The target was the regulatory protein GemA from Rhodobacterales, or possibly one domain of it.

Target sequence: MTANLKRQIFAQCRELGMDNDARQEMQLQVTGKSSLTDMGQADLLRVVSHLKEAGASTRPGGKKKHPRAKHGGVRFIHVLWSLLGSRGELKDPTRAGLNKFIRSRFGDTWGAEVADVDMLIEHEQISDVINALTDWCWRAGIELEQ

Starting minibinder sequence: SPDEFPPELAERFPFLAWAFYRFLDRARARGVPVEEAGRDFQALAYRIVEELDPEDIGEDGRGLSPEAQIRSYGRIQRLLRRHIEAAQ

Predicted starting complex, target first:
Amino acid sequence: MTANLKRQIFAQCRELGMDNDARQEMQLQVTGKSSLTDMGQADLLRVVSHLKEAGASTRPGGKKKHPRAKHGGVRFIHVLWSLLGSRGELKDPTRAGLNKFIRSRFGDTWGAEVADVDMLIEHEQISDVINALTDWCWRAGIELEQ
Amino acid sequence: SPDEFPPELAERFPFLAWAFYRFLDRARARGVPVEEAGRDFQALAYRIVEELDPEDIGEDGRGLSPEAQIRSYGRIQRLLRRHIEAAQ
């Protein structure tokens, strides 16, 4: 993972016309480290982000929210369902059980039936499901804020 | 920008990107100054990423493992609570 980030940094600097001295000075100012070999993954990501802001265009037609943000919430729904299942809180800890729970709890509220959890696209719907599952964890004595 | 999650983090860690926008929505609903809260979330996200071990990466080699997601969720909720309390 870090090797790919380093290659990206060199490519971005080349695109911006930066020589090695300019690159190292930027890296020092952004991360406190002049050498790529001293940087962790978070440092490298900060440098990549900085270079995009300084000269790389944002994606053509880009938006402030990223499409993958919705997917990240759905993955967390699966994490919470698995956690509840592993603690013996669920009659049916399968994907079918999760889909049945969502339809039973939210079908009337949303005014629409969702066939599968992975088809959720609205941020508010995903948040509603996460709220319900985290409330369930609290009722079951499962600590999420450790 | 404090109202935009860094695109490179979002690409690699979709849970954090989703959690960022949910955090801002919840902060906004509670009257929390979102610029400061957004900056603090982004700082926390970079710390989370720096602290990751190989076991904290998901089974497909991408994103956070389930345990890392739960751990990060807890840190994010504590940050939100601090901001809500400070705004009251």

Every structure and outcome described here was a computed prediction, and none rested on measured affinity.

## Design 1: Ala10 and Tyr73

The binder received p.Ala10Leu and p.Tyr73His. Ala10 had no lasting target contact, whereas Tyr73, in helix 4, lay against target Phe76, Thr134 and Leu144. Predicted binding was far weaker than for the starting design, and no reliable complex emerged. A smaller, more polar ring may have suited this largely nonpolar patch poorly, although the edits could not be separated.

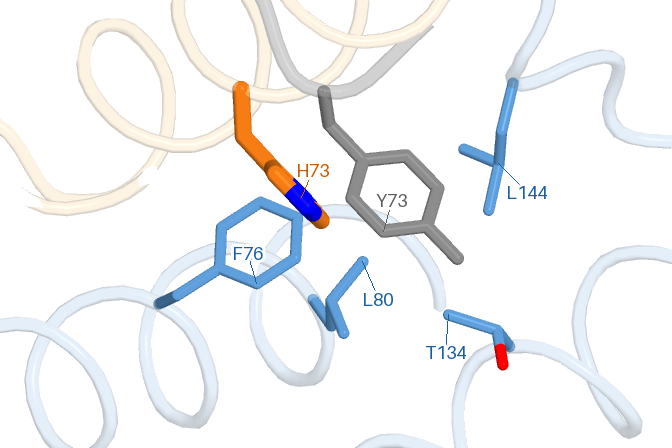
The p.Tyr73His edit laid onto the earlier pose near target Phe76, Thr134 and Leu144, with the old side chain gray, the new one orange and target residues blue. The close-ups each come from a single predicted structure, whose polar contacts are dashed; some don't hold up in repeat predictions, and the text doesn't count them.

## Design 2: Ala17 and Asp25

In helix 2, p.Ala17Val and p.Asp25Leu replaced residues that grazed target Ala69 and His123, respectively. This design ranked far lower than the start and could not be placed with confidence. Branched valine may have crowded the target, or leucine may have removed a useful polar group.

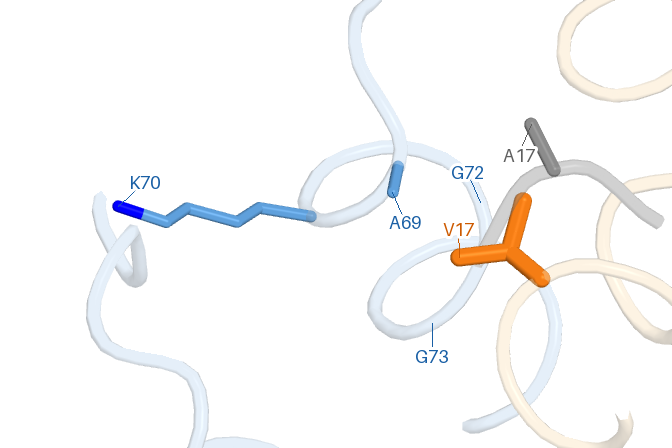
The p.Ala17Val edit near target Ala69, Gly72 and Gly73.

## Design 3: Ala10, Tyr46 and Ile70

This design combined p.Ala10Trp, p.Tyr46Asp and p.Ile70Trp. Ala10 lacked a steady partner, Tyr46 in helix 3 rested on target Ala42, Leu45 and Arg46, and Ile70 in helix 4 met target Val79. The predicted effect was strongly negative, leaving no credible pose. Either tryptophan might have been too bulky, and aspartate offered little nonpolar surface.

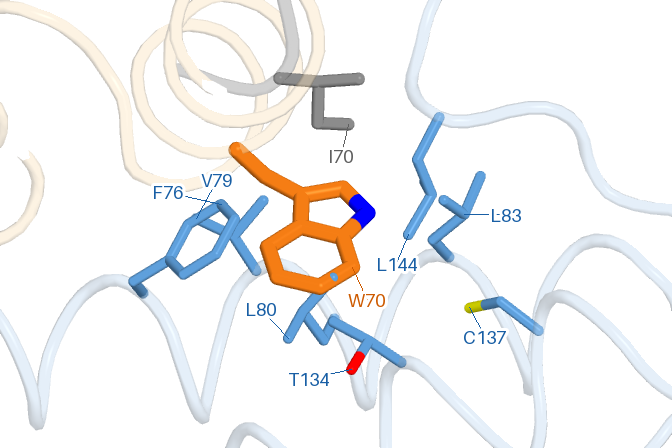
The p.Ile70Trp edit laid onto the earlier pose near target Phe76, Val79 and Leu83.

## Design 4: Glu8, Arg12 and Arg22

The edits were p.Glu8Asp, p.Arg12Glu and p.Arg22Glu. In helix 1, Glu8 touched target Val48 and Arg12 touched target Leu5, while Arg22 in helix 2 hydrogen-bonded to target Ser127 and Asn131. Predicted binding was essentially unchanged, and the start was retained. In a shifted pose, both helix 1 contacts disappeared and Glu22 bonded to target His123 and Ser127. Position 22 apparently could find polar partners with either charge.

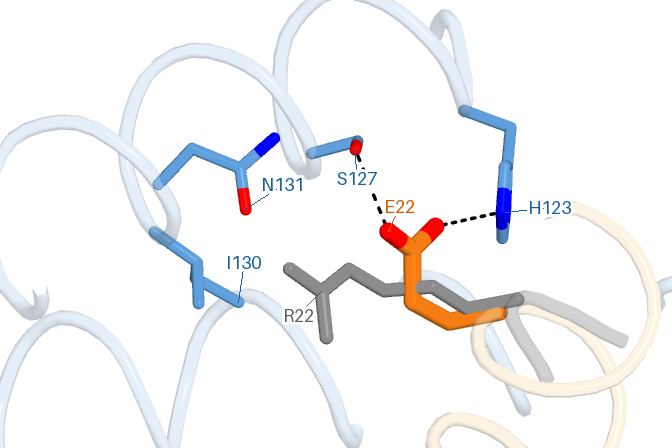
The p.Arg22Glu edit near target His123, Ser127 and Asn131.

## Design 5: Phe15 and Tyr73

Two aromatic residues were changed by p.Phe15Val and p.Tyr73Phe. Both contacted target Phe76, with Tyr73 also reaching target Thr134 and Leu144. The result was expected to be a much weaker binder than the start, and its position was uncertain. Losing the ring at position 15 was the larger chemical change and a plausible, unproven cause.

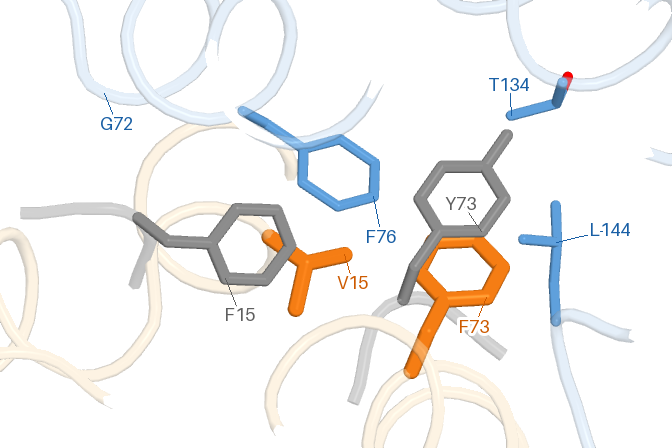
The p.Phe15Val and p.Tyr73Phe edits near target Phe76, Thr134 and Leu144.

## Design 6: Ala17, Tyr46 and Tyr73

Here p.Ala17Leu, p.Tyr46Gln and p.Tyr73Trp were combined. Ala17 brushed target Ala69, Tyr46 covered target Ala42, Leu45 and Arg46, and Tyr73 occupied the patch around target Phe76. The design ranked far below the start, without a dependable pose. Enlargement at 17 or 73 may have prevented a close fit, though no edit was isolated.

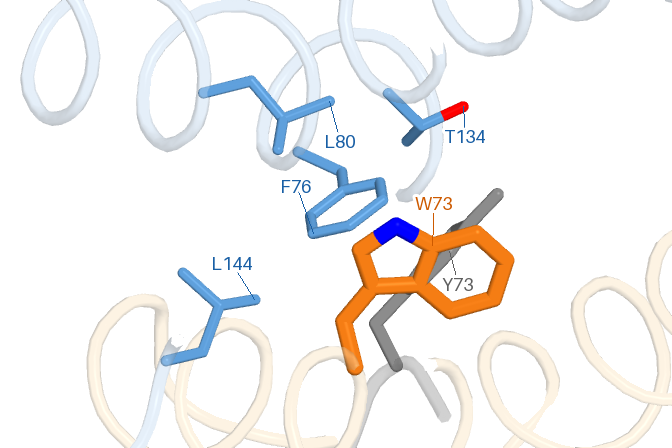
The p.Tyr73Trp edit near target Phe76, Leu80, Thr134 and Leu144.

## Design 7: Gln69

The single edit p.Gln69Met replaced a helix 4 residue lying against target Phe76. Predicted binding was stronger, and this became the best design so far. The pose shifted, with Met69 contacting target Arg75 and Val79 as well as Phe76. A flexible, nonpolar side chain probably matched this surface better than an amide, which is costly to withdraw from water.

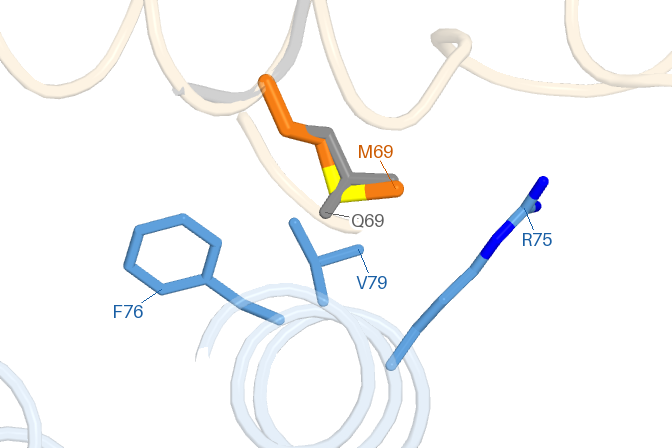
The p.Gln69Met edit near target Arg75, Phe76 and Val79, with the old binder laid onto the new pose.

## Design 8: Arg62, Gln77 and Arg78

To design 7 were added p.Arg62Trp, p.Gln77Tyr and p.Arg78Ser. The loop residue Arg62 skimmed target Arg75. In helix 4, Gln77 and Arg78 touched target Glu145, and Arg78 hydrogen-bonded to the backbone of target Glu145 and Gln146. The predicted effect was strongly negative, so the edits were dropped. Trp62 and Tyr77 kept their predecessors' partners in a shifted pose, but Ser78 had none. A weakened hold on the end of the target chain may have contributed.

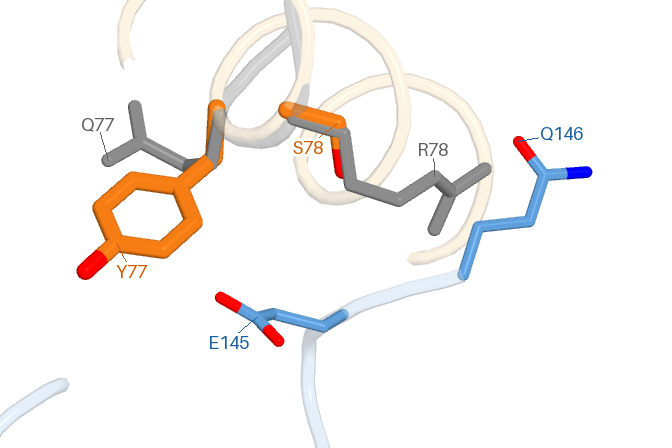
The p.Gln77Tyr and p.Arg78Ser edits near target Glu145 and Gln146.

## Design 9: Arg26 and Arg62

Design 7 next received p.Arg26Gln and p.Arg62Glu. Arg26 had no persistent contact, and Arg62 only grazed target Arg75. The variant ranked higher and became the best design so far. As the pose moved, Glu62 formed a salt bridge with target Arg68, and binder Glu8 gained one with target Lys52. Gln26 remained unengaged. Both edits removed positive charge, which plausibly suited this basic region, but neither was tested alone.

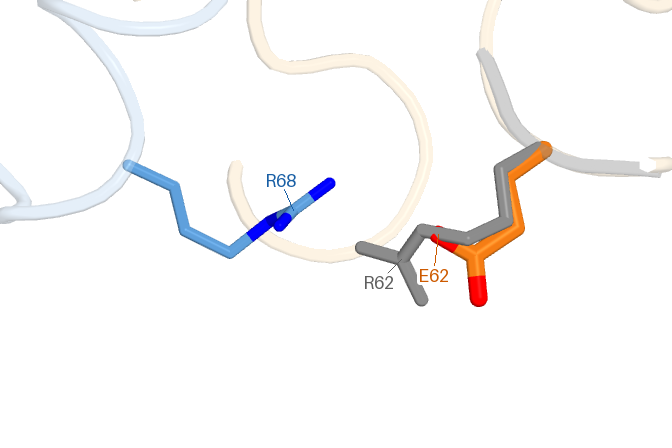
The p.Arg62Glu edit near target Arg68, with the old binder laid onto the new pose.

## Design 10: Pro6

The edit p.Pro6Asp altered a loop residue that lightly touched target Ser49. Predicted binding matched that of design 9, which was kept. Asp6 found no partner, and binder Glu8 and Leu9 lost their contacts with target Leu45, Val48 and Lys52, suggesting that these mattered little.

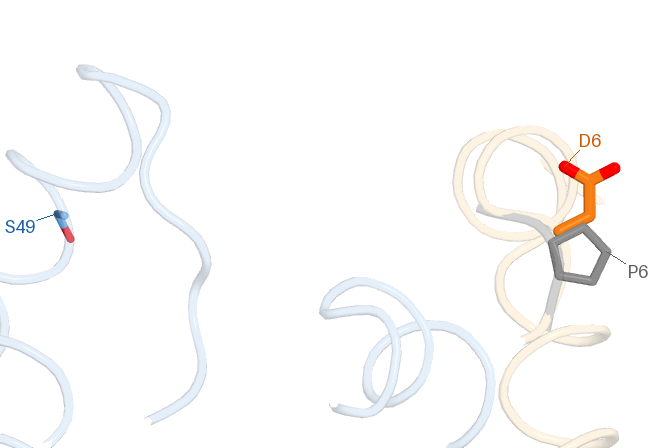
The p.Pro6Asp edit near target Ser49.

## Design 11: Arg22

In design 9, Arg22 hydrogen-bonded to target Asn131, and p.Arg22Trp was tested alone. The ranking was about the same, and the edit was not retained. Trp22 preserved the bond, as its ring nitrogen allows. In the shifted pose, binder Trp18 gained contacts with target Phe76 and Ser127, while binder Asp3 and Glu8 lost theirs. Gains and losses may have balanced.

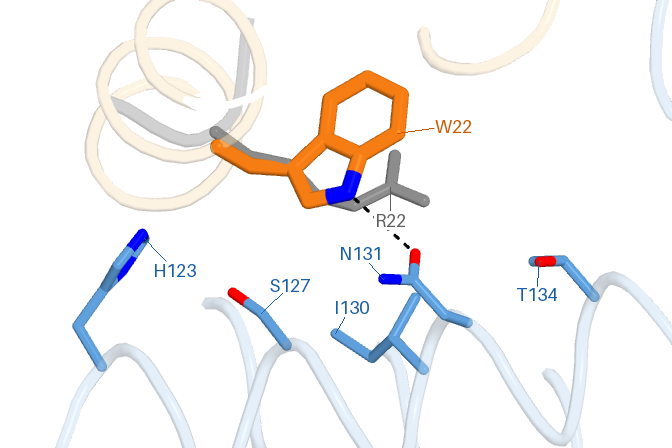
The p.Arg22Trp edit near target Ser127, Ile130 and Asn131.

## Design 12: Tyr46 and Glu50

Helix 3 received p.Tyr46Lys and p.Glu50Lys. Tyr46 lay on target Ala42, Leu45 and Arg46, while Glu50 touched target Ala42 and bonded to its backbone. The predicted effect was neutral, leaving design 9 in place. Neither lysine engaged the target, and binder Glu8 and Leu9 also let go. This secondary patch appeared dispensable, making Tyr46 an unlikely explanation for designs 3 and 6.

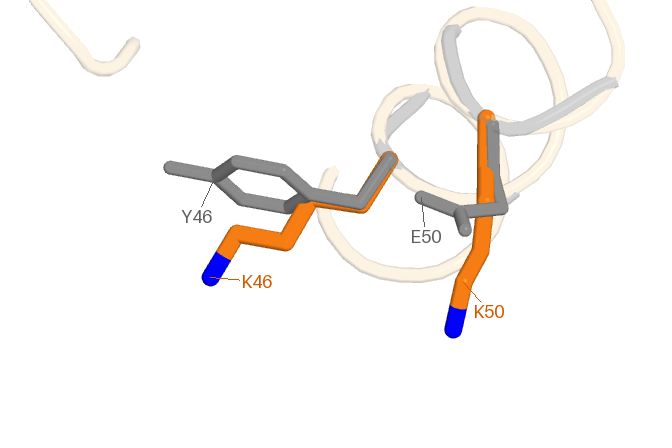
The p.Tyr46Lys and p.Glu50Lys edits, with the old binder laid onto the new pose and no target residue near enough to draw.

## Design 13: Ile70 and Tyr73

This design paired p.Ile70Ala with p.Tyr73Phe. Ile70 contacted target Val79, and Tyr73 contacted target Phe76, Thr134 and Leu144. It was expected to be a far weaker binder than design 9. Phe73 kept all three partners, but Ala70 lost Val79 and merely brushed target Phe76 and Leu144. Binder Glu11 also lost its salt bridge with target Arg68. Reduced packing at position 70 was the likelier cause.

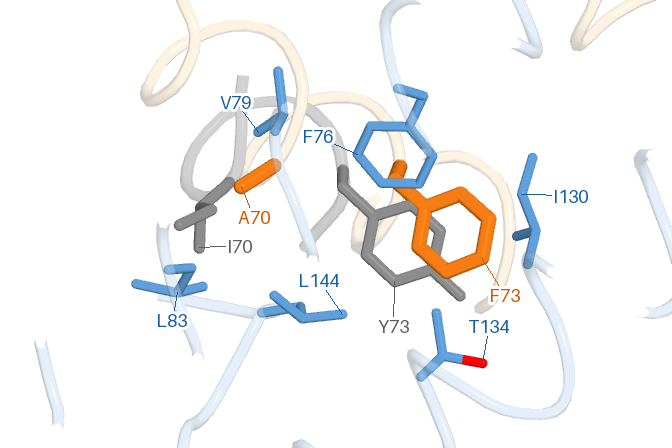
The p.Ile70Ala and p.Tyr73Phe edits near target Phe76, Val79, Thr134 and Leu144.

## Design 14: Arg22, Gly63 and Tyr73

Design 9 was modified by p.Arg22Trp, p.Gly63Asp and p.Tyr73Phe. Arg22 bonded to target Asn131, the loop residue Gly63 skimmed target Arg75, and Tyr73 lay on target Phe76, Thr134 and Leu144. Predicted binding was stronger, and all three edits passed into the best design so far.

The pose shifted. Trp22 kept its bond, Phe73 retained Phe76 and Thr134, and Asp63 lightly touched target Gly72 and Arg75. Binder Asp60 gained a salt bridge with target Arg75, and binder Trp18 added target Phe76 and Ser127. Extra negative charge near Arg75 may have helped. Since p.Arg22Trp alone had been neutral, the gain presumably required at least one other edit.

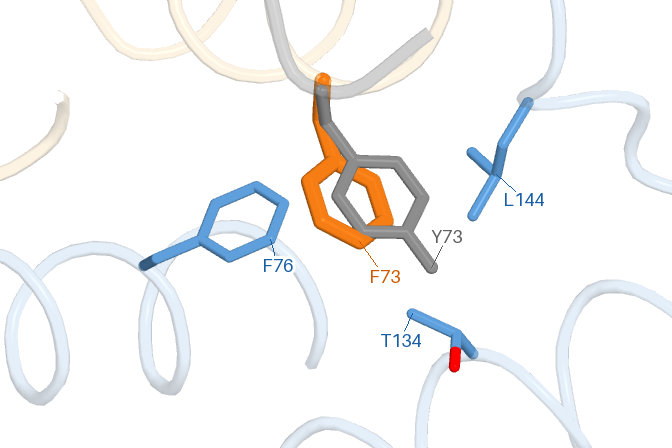
The p.Tyr73Phe edit near target Phe76, Thr134 and Leu144.

## Design 15: Met69, Ile70 and Arg78

Helix 4 of design 14 received p.Met69Ile, p.Ile70Arg and p.Arg78Gln. Met69 contacted target Arg75 and Phe76, Ile70 contacted target Val79 and Leu83, and Arg78 bonded to the backbone of target Gln146. The ranking hardly moved, so design 14 was kept. Ile69 and Arg70 preserved the packing, arginine probably through its hydrocarbon stem, despite nearby target Arg87. Gln78 lost the backbone bond, while binder Asp63 gained a salt bridge with target Arg75. Arg78 was thus replaceable here, and its loss alone might not explain design 8.

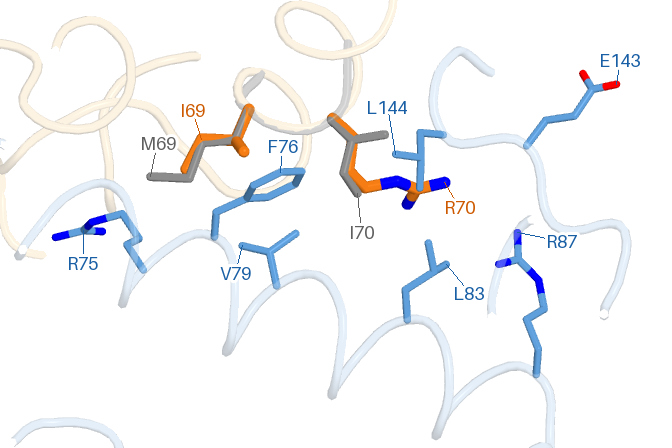
The p.Met69Ile and p.Ile70Arg edits near target Phe76, Val79, Leu83 and Arg87, with the old binder laid onto the new pose.

## Design 16: Phe15, Ile70 and Gln77

The edits were p.Phe15Gly, p.Ile70Val and p.Gln77Tyr. Phe15 met target Phe76, Ile70 met target Val79 and Leu83, and Gln77 met target Glu145. Predicted binding was much weaker than for design 14. In an altered pose, Gly15 only grazed target Gly72, Val70 moved to target Leu144, and Tyr77 lay against target Trp138 and Leu144. Shrinking two nonpolar side chains probably loosened the interface, although Tyr77, shared with design 8, could also have contributed.

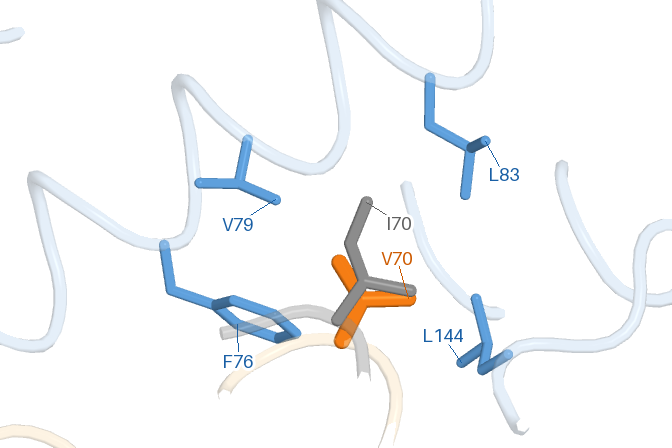
The p.Ile70Val edit near target Val79, Leu83 and Leu144.

## Design 17: Trp18

The edit p.Trp18Ser replaced a helix 2 residue that contacted target Ala69, Gly73, Phe76, Ile126 and Ile130 and hydrogen-bonded to target Ser127. The design ranked lower than design 14. Ser18 bonded to the backbone of target Gly72 and Gly73 in a shifted pose, and binder Tyr21 and Trp22 gained contacts, but binder Glu11 lost target Arg68. The new interactions apparently could not replace a large ring bridging two target helices.

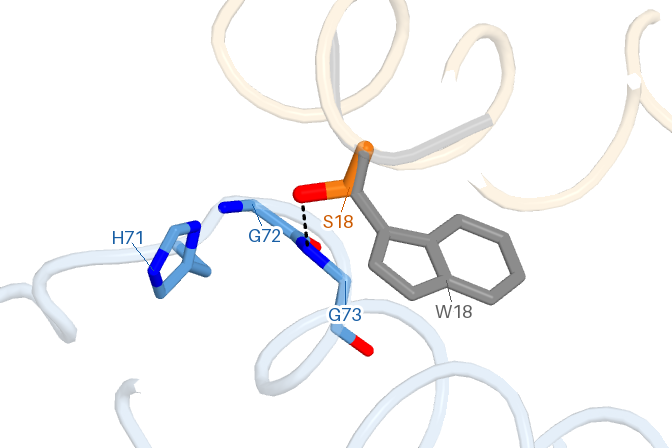
The p.Trp18Ser edit near target His71, Gly72 and Gly73, with the old binder laid onto the new pose.

## Design 18: Glu4, Asp63 and Met69

This design combined p.Glu4Gln, p.Asp63Asn and p.Met69Arg. Glu4 was unengaged, Asp63 brushed target Gly72 and Arg75, and Met69 lay on target Arg75 and Phe76. Relative to design 14, the predicted effect was strongly negative. Gln4 and Asn63 made no steady contact, and Arg69 kept Phe76 but brought its charge close to Arg75. Binder Glu11 again lost target Arg68. Repulsion was a likely contributor, since every edit made the binder more positive.

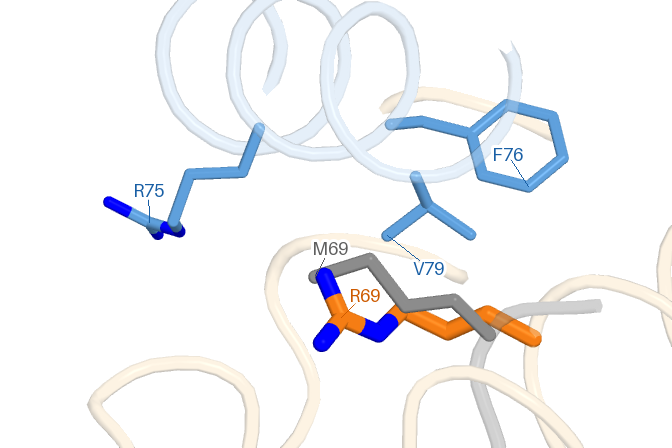
The p.Met69Arg edit near target Arg75, Phe76 and Val79.

## Requirements of the target

Design 14 was the best overall and ranked far higher than the start, with a confidently predicted interface. It carried p.Arg22Trp, p.Arg26Gln, p.Arg62Glu, p.Gly63Asp, p.Gln69Met and p.Tyr73Phe.

Final sequence: SPDEFPPELAERFPFLAWAFYWFLDQARARGVPVEEAGRDFQALAYRIVEELDPEDIGEDGEDLSPEAMIRSFGRIQRLLRRHIEAAQ

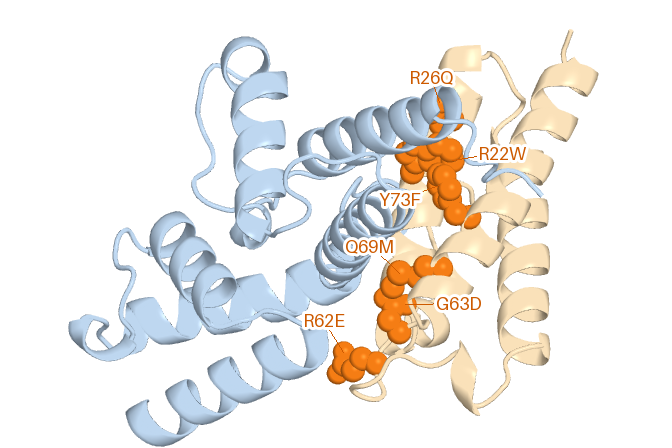
The final complex, with the target pale blue, the binder pale orange and side chains differing from the start as orange spheres.

The predictions favored nonpolar packing around target Phe76, supplied by binder helices 2 and 4. Single edits supported tryptophan over serine at binder position 18 and methionine over glutamine at 69. Combined edits suggested keeping phenylalanine at 15, alanine at 17, phenylalanine or tyrosine at 73, and a side chain at 70 long enough to reach target Val79 and Leu83.

Around this core, the predictions favored acidic binder residues at 11, 60, 62 and 63, near target Arg68 and Arg75. Position 22 accepted varied hydrogen-bonding side chains, and contacts with target residues 42 to 52 appeared expendable. The changes to avoid, mostly inferred from combined edits, were shrinking the core side chains, adding bulk at 17, placing tryptophan at 70 or 73, histidine at 73 or tyrosine at 77, and bringing positive charge toward target Arg75.